The target is a DUF1272 domain-containing protein.

Target sequence: MLELRPNCECCDCDLPPDASHARICSFECTFCAACSEQKLGGLCPNCGGELLARPRRPASKLTDNPASTVRVNTPEGC

Starting nanobody binder, numbered sequentially along the chain: EVQLVESGGGLVQPGGSLRLSCAASGRTSDIFRMGWFRQAPGKGRELVASIFLDYDHTYYPDSVEGRFTISRDNAKRMVYLQMNSLRAEDTAVYYCAAKEPYEYKPGFDYWGQGTQVTVSS

Backbone model:
Amino acid sequence: MLELRPNCECCDCDLPPDASHARICSFECTFCAACSEQKLGGLCPNCGGELLARPRRPASKLTDNPASTVRVNTPEGC
Amino acid sequence: EVQLVESGGGLVQPGGSLRLSCAASGRTSDIFRMGWFRQAPGKGRELVASIFLDYDHTYYPDSVEGRFTISRDNAKRMVYLQMNSLRAEDTAVYYCAAKEPYEYKPGFDYWGQGTQVTVSS
């Protein structure tokens, strides 16, 4: 199941499951659009793959399929 | 296994310029990203430049934007940091760092020993 991580790894800003500005790589490392564009040039700093818009989970499905609560913040990795 | 060796550090007057070099050796074919960090006495290590090698995307924090330039020479396995308009606050040990792709592993994987840059009036 696609993991909806709660924050940007670069700047630690919140990325709730309905955020339109979350970006992910194919391994689901998660960044905000601002960091993706400005710091990373659209590439994941961990795997080197592309960063694309994260699909939003429909609100009716969140109760039984909740977002992740595990935060990752690694500003030196950005 | 990758080894990084920095060179080019030294003493320079405020307003001066210095060019750091980072030589990479070993299994460098998987390196996709490199960066320069600095650490002043009593402070944490901070990124001052990074580059994605395949796309030449560069990033600089505000503290050095417009003064520092990262560049590379793939044929010689070299990465450079051109530092212009140097200030006393740029005094630090400068480290070269390199990243291999991992599915989930934040942070740079390889680090050099560092080269001292001293800016004094």

All structures and binding outcomes here are computed predictions, and none has been measured.

## Design 1: P101D and Y102W

With P101D and Y102W in the binder's CDR3, the modelled interface is essentially unchanged. Asp101 only grazes target Cys47, where the proline rested, and Trp102 loses the tyrosine's backbone hydrogen bond to target Asn46. Those contacts appear dispensable, but the starting sequence remains the working design.

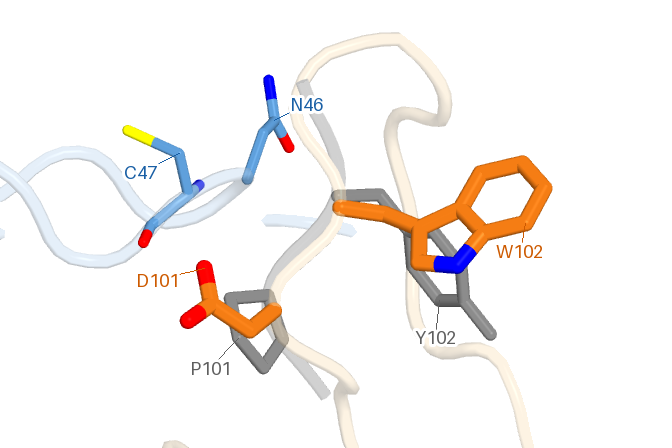
P101D and Y102W beside target Asn46 and Cys47, with old side chains gray, new ones orange and target residues blue. The close-ups each come from a single predicted structure, whose polar contacts are dashed; the text follows the consensus of the predictions, so the two can differ.

## Design 2: Y55F and G107N

Pairing Y55F in CDR2 with G107N in CDR3 makes the modelled interface deteriorate sharply. Tyr55 lay against target Leu43, while Gly107 skimmed target Asn46, Thr74 and Gly77. Asparagine may crowd a spot suited to glycine, but no reliable pose emerges and the substitutions cannot be judged separately.

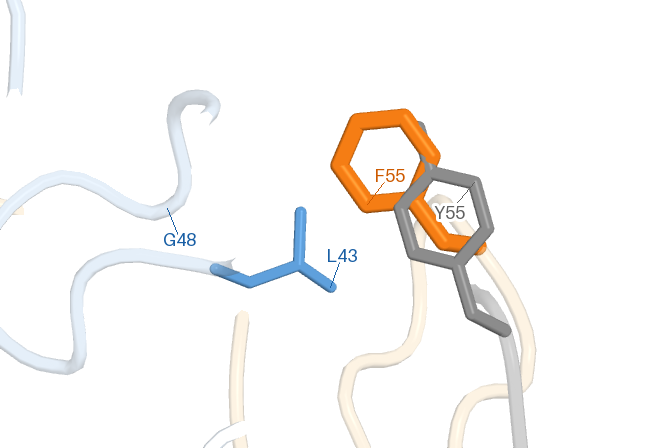
Y55F with target Leu43 and Gly48.

## Design 3: H57F

H57F, in CDR2, improves the modelled interface. Histidine hydrogen-bonded to the backbone of target Lys39 and Gly41 and touched Leu40 and Gly41; phenylalanine gives up the bonds and lies against all of these residues. Nonpolar packing seems to suit this helix end, even though binder Arg33 loses touch with target Pro45, and binder Phe52 with target Cys44. This becomes the working design.

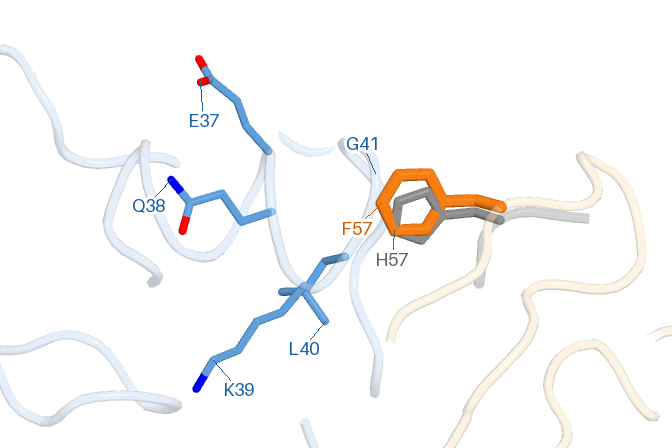
H57F with target residues Glu37 through Gly41.

## Design 4: R33I and F57A

The modelled interface deteriorates badly with R33I in CDR1 and F57A in CDR2. Isoleucine cannot reproduce arginine's hydrogen bonds to the backbone of target Gly77 and Cys78, and alanine lacks the ring that covered target Lys39 through Gly41. Either loss could explain why the pose becomes uncertain.

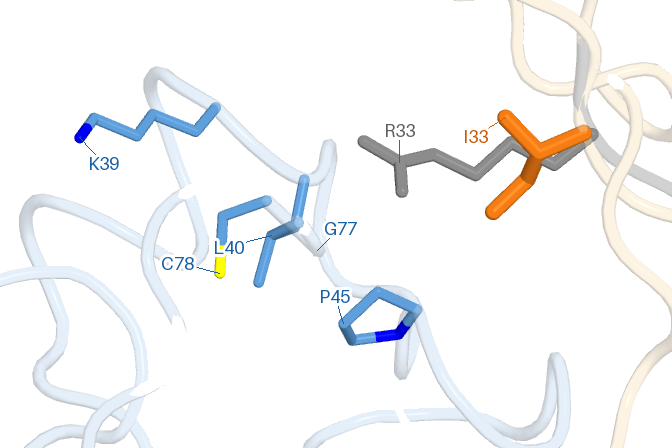
R33I laid onto the earlier design's pose, with target Pro45, Gly77 and Cys78.

## Design 5: R33V and Y59D

R33V comes with Y59D in CDR2, and the modelled interface deteriorates severely. Valine has no side-chain donor for target Gly77 and Cys78, and aspartate removes the ring beside target Lys39. Opposite charges can attract, but without a dependable pose there is no evidence of a new salt bridge.

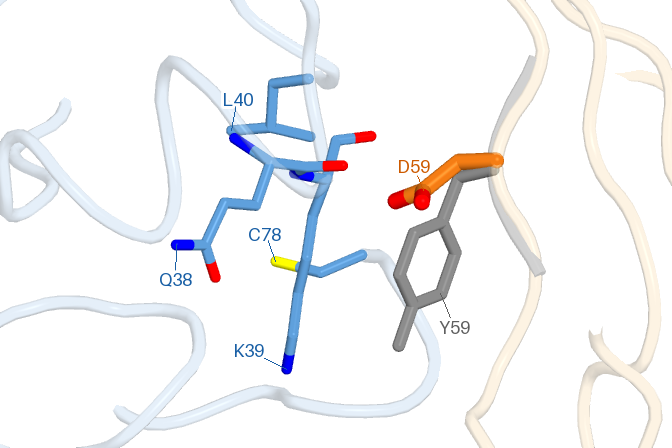
Y59D laid onto the earlier design's pose, with target Gln38, Lys39 and Leu40.

## Design 6: F32V

On its own, F32V in CDR1 causes the modelled interface to deteriorate greatly. Phenylalanine spanned target Pro45, Cys47 and Gly48, whereas valine reaches only Gly48, and binder Tyr102 loses a backbone hydrogen bond to target Cys47. Binder Arg33 and Phe52 regain their lost contacts, but valine is probably too short to cover this loop.

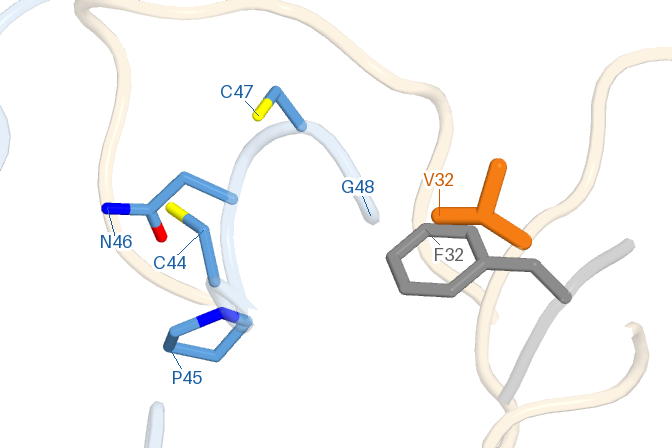
F32V with target residues Cys44 through Gly48.

## Design 7: Y104I and F108G

Under Y104I and F108G, both in CDR3, the modelled interface deteriorates steeply. Tyr104 only brushed target Arg5 and Cys29, and Phe108 target Glu76, so these contacts hardly explain the absence of a trustworthy pose. Replacing a ring with flexible glycine might unsettle the binder's loop.

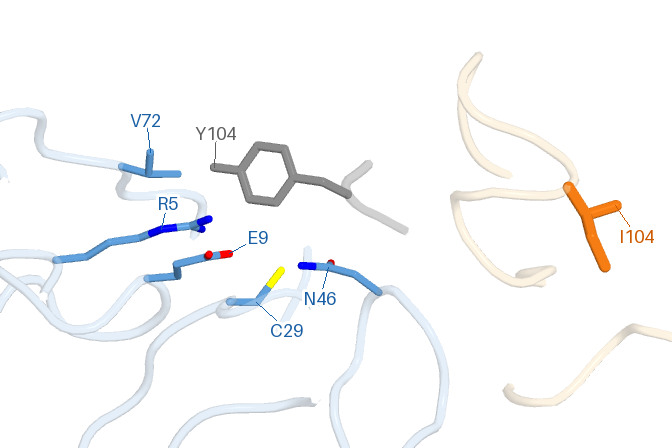
Y104I laid onto the earlier design's pose, with target Arg5, Glu9 and Cys29.

## Design 8: F52L

F52L, in CDR2, brings a large deterioration in the modelled interface. Phe52 sat against a nonpolar patch formed by target Leu40, Leu43 and Pro45. Leucine is also hydrophobic yet yields no convincing pose, suggesting that the ring's breadth and flatness matter.

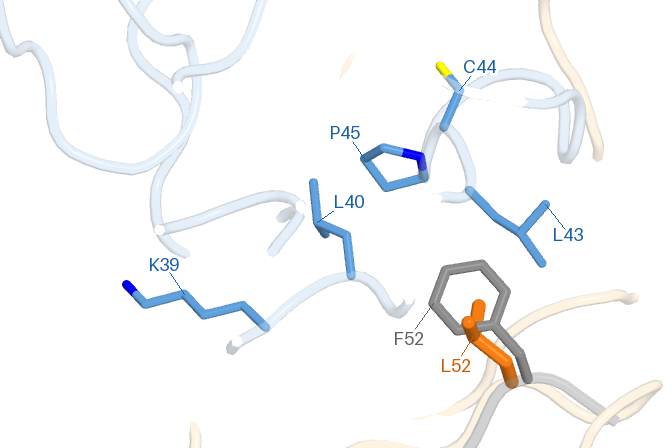
F52L with target Leu40, Leu43 and Pro45.

## Design 9: P101A and Y104I

The modelled interface improves when P101A joins Y104I in CDR3. Ala101 lets go of target Cys47, while Ile104 settles against target Phe27 and Cys47, plausible partners for a branched hydrophobic side chain. Binder Tyr102 loses its backbone hydrogen bonds and Glu103 leaves target Phe27, but binder Arg33 and Phe52 recover target Pro45 and Cys44, respectively.

Both substitutions enter the working design, with neither tested alone. Isoleucine's fit here casts suspicion on F108G in design 7.

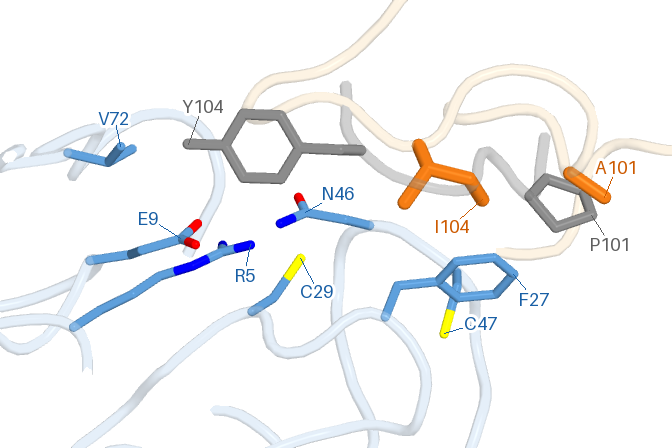
Y104I and P101A with target Phe27, Asn46 and Cys47.

## Design 10: R33F

With R33F alone, the modelled interface deteriorates heavily. Phenylalanine keeps the contact with target Pro45 but cannot hydrogen-bond to the backbone of Gly77 and Cys78. Together with the isoleucine and valine variants, this points to a need for a long hydrogen-bond donor.

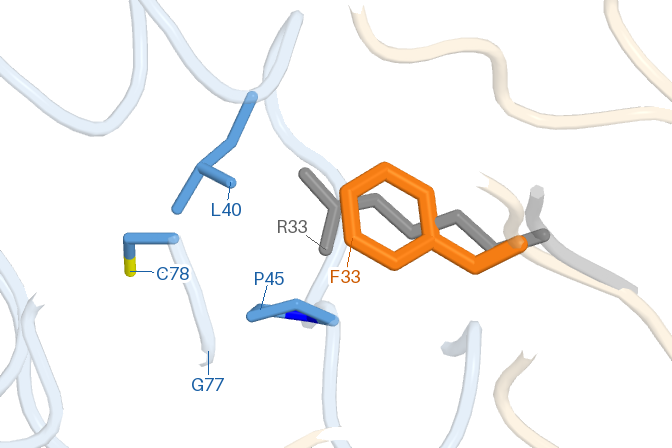
R33F with target Pro45, Gly77 and Cys78.

## Design 11: Y55N and Y59W

Combining Y55N and Y59W in CDR2 improves the modelled interface. Asn55 only skims target Gly41 and Leu43, giving up tyrosine's firmer contact with Leu43. Trp59 stays against target Lys39, while target Gln38 passes from binder position 59 to Phe57, and binder Arg33 leaves target Pro45.

The broad indole may suit lysine's long hydrocarbon stem, though the contacts do not settle which substitution helps. Both are carried into the working design.

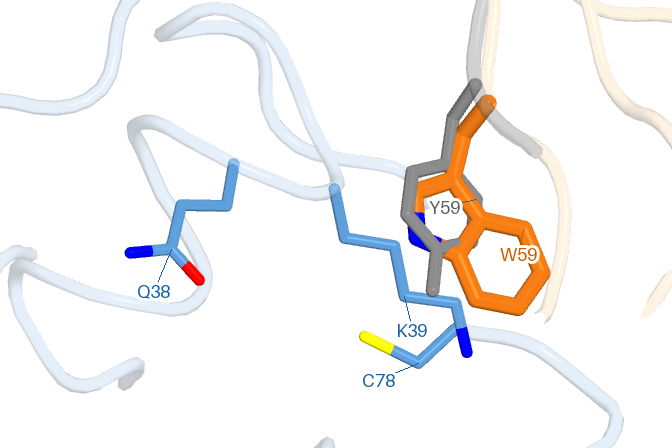
Y59W with target Gln38 and Lys39.

## Design 12: F32L and F108Y

F32L and F108Y together make the modelled interface deteriorate drastically. Leu32 retains target Cys47 and Gly48 but misses Pro45 and Asn46. Tyr108 adds target Glu76 to its Gly77 contact, and binder Arg33 regains target Pro45. The reduced coverage at position 32 echoes F32V and is the likelier cause.

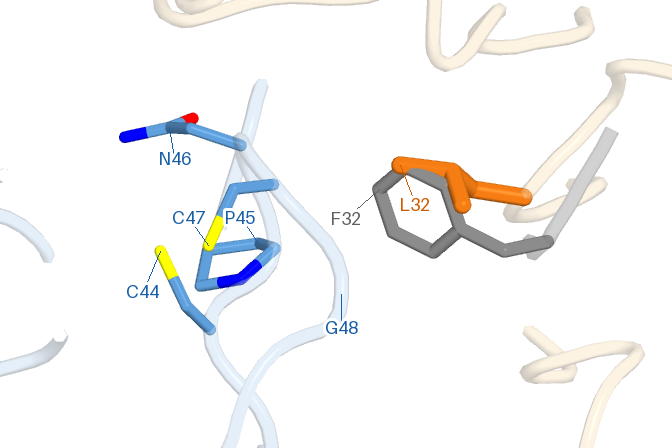
F32L with target residues Cys44 through Gly48.

## Design 13: N55W and K99S

For N55W in CDR2 with K99S in CDR3, the modelled interface deteriorates sharply. Tryptophan adds bulk near target Gly41 and Leu43, while serine is probably too short to replace lysine against target Asn46. No credible pose is found, and either substitution could be responsible.

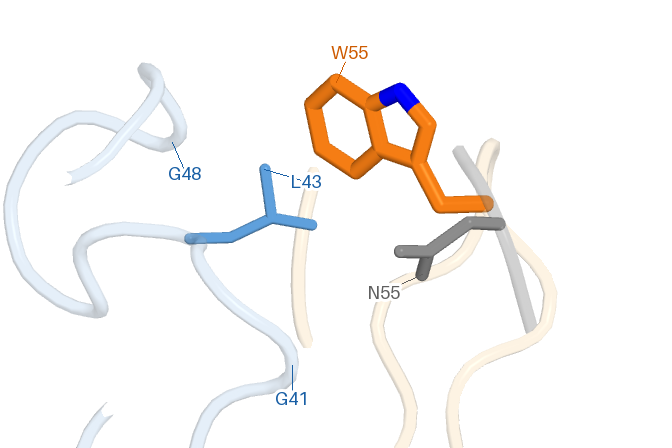
N55W with target Gly41, Leu43 and Gly48.

## Design 14: F52Q and P106K

The modelled interface deteriorates with F52Q in CDR2 and P106K in CDR3. Gln52 hydrogen-bonds to the backbone of target Leu40 and still touches Leu43, but leaves Cys44 and Pro45. Lys106 keeps target Thr74 and forms a salt bridge with Glu9, yet approaches the likewise positive Arg5. Binder Ile104 also loses target Cys47, while binder Arg33 rests more fully against target Cys78. The new polar bonds apparently cannot offset the lost packing and possible repulsion.

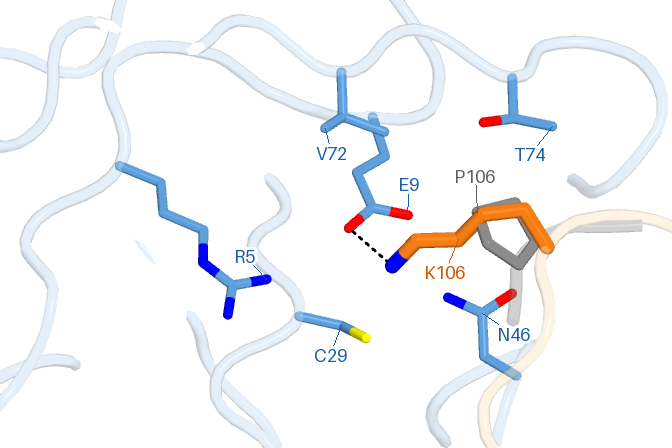
P106K with target Arg5, Glu9 and Thr74.

## Design 15: F57L and K105R

Making F57L in CDR2 alongside K105R in CDR3 causes the modelled interface to deteriorate. Leu57 keeps target Leu40 and Gly41 but leaves Gln38 and Lys39. Position 105 only grazes target Asn46 with either side chain, so losing the ring is the more plausible explanation.

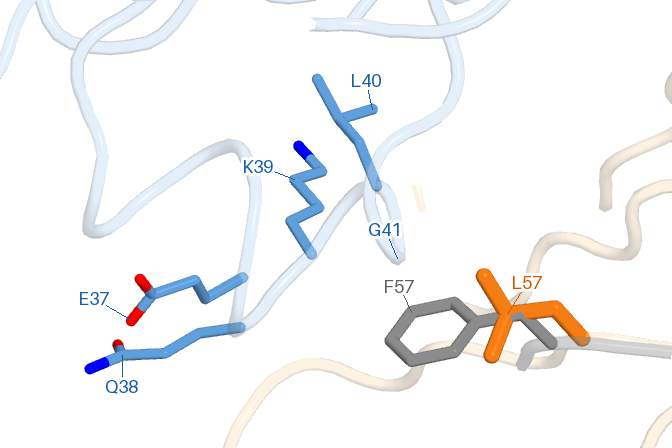
F57L with target residues Glu37 through Gly41.

## Design 16: F32W

After F32W in CDR1, the modelled interface deteriorates. Tryptophan covers the same target stretch as phenylalanine, Pro45 through Gly48, but binder Phe52 loses target Cys44. The larger ring may disturb neighboring packing.

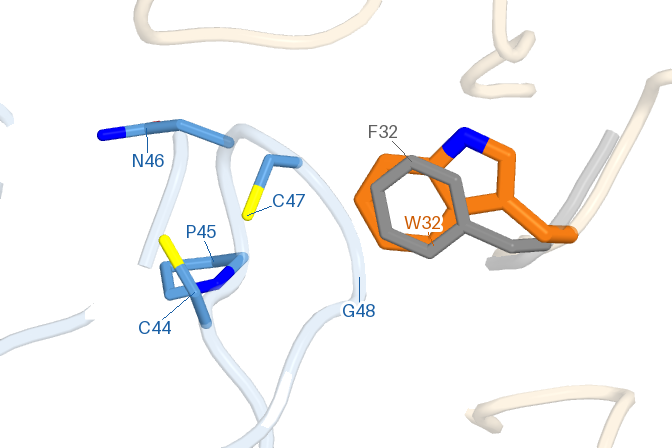
F32W with target residues Cys44 through Gly48.

## Design 17: S29D

S29D, in CDR1, leaves the modelled interface about the same. Neither serine nor aspartate makes a lasting target contact, so the added charge has no evident partner. The working design keeps serine.

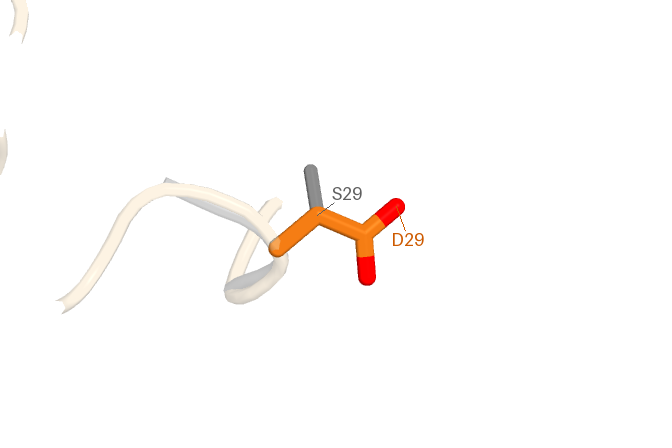
S29D, with no target residue close enough to be drawn.

## What the predictions favor

The best overall is design 11, carrying Y55N, H57F, Y59W, P101A and Y104I. Its modelled interface is confidently predicted and greatly improved over the start.

Final sequence: EVQLVESGGGLVQPGGSLRLSCAASGRTSDIFRMGWFRQAPGKGRELVASIFLDNDFTWYPDSVEGRFTISRDNAKRMVYLQMNSLRAEDTAVYYCAAKEAYEIKPGFDYWGQGTQVTVSS

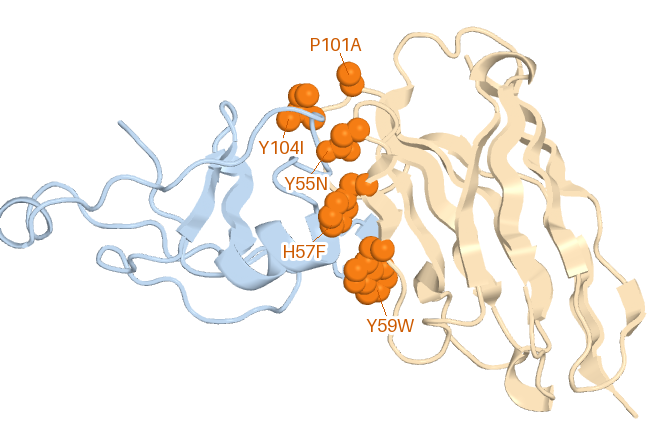
The final complex, with the target pale blue, the binder pale orange and side chains that differ from the start as orange spheres.

The predictions favor aromatic rings along the target's Gln38 to Gly48 stretch: binder Phe32 over Pro45 through Gly48, Phe52 on the patch around Leu40, Leu43 and Pro45, Phe57 at the helix end, and Trp59 beside Lys39. They also favor a long donor, binder Arg33, reaching the backbone of target Gly77 and Cys78. Hydrophobic Ile104 against target Phe27 and Cys47 is supported in combination with Ala101.

Binder Lys99, Pro106 and Phe108 meet target Asn46, Thr74 and Gly77, respectively, though none was varied alone. In the binder's framework, Phe37 rests against target Glu76 and Arg45 forms a salt bridge with it; neither was varied.

The changes to avoid are nonpolar side chains at binder position 33, smaller ones at 32, 52 and probably 57, and tryptophan at 32. The computed outcomes favor well-fitted rings around a preserved arginine, and an added hydrogen bond or salt bridge does not by itself make a better design.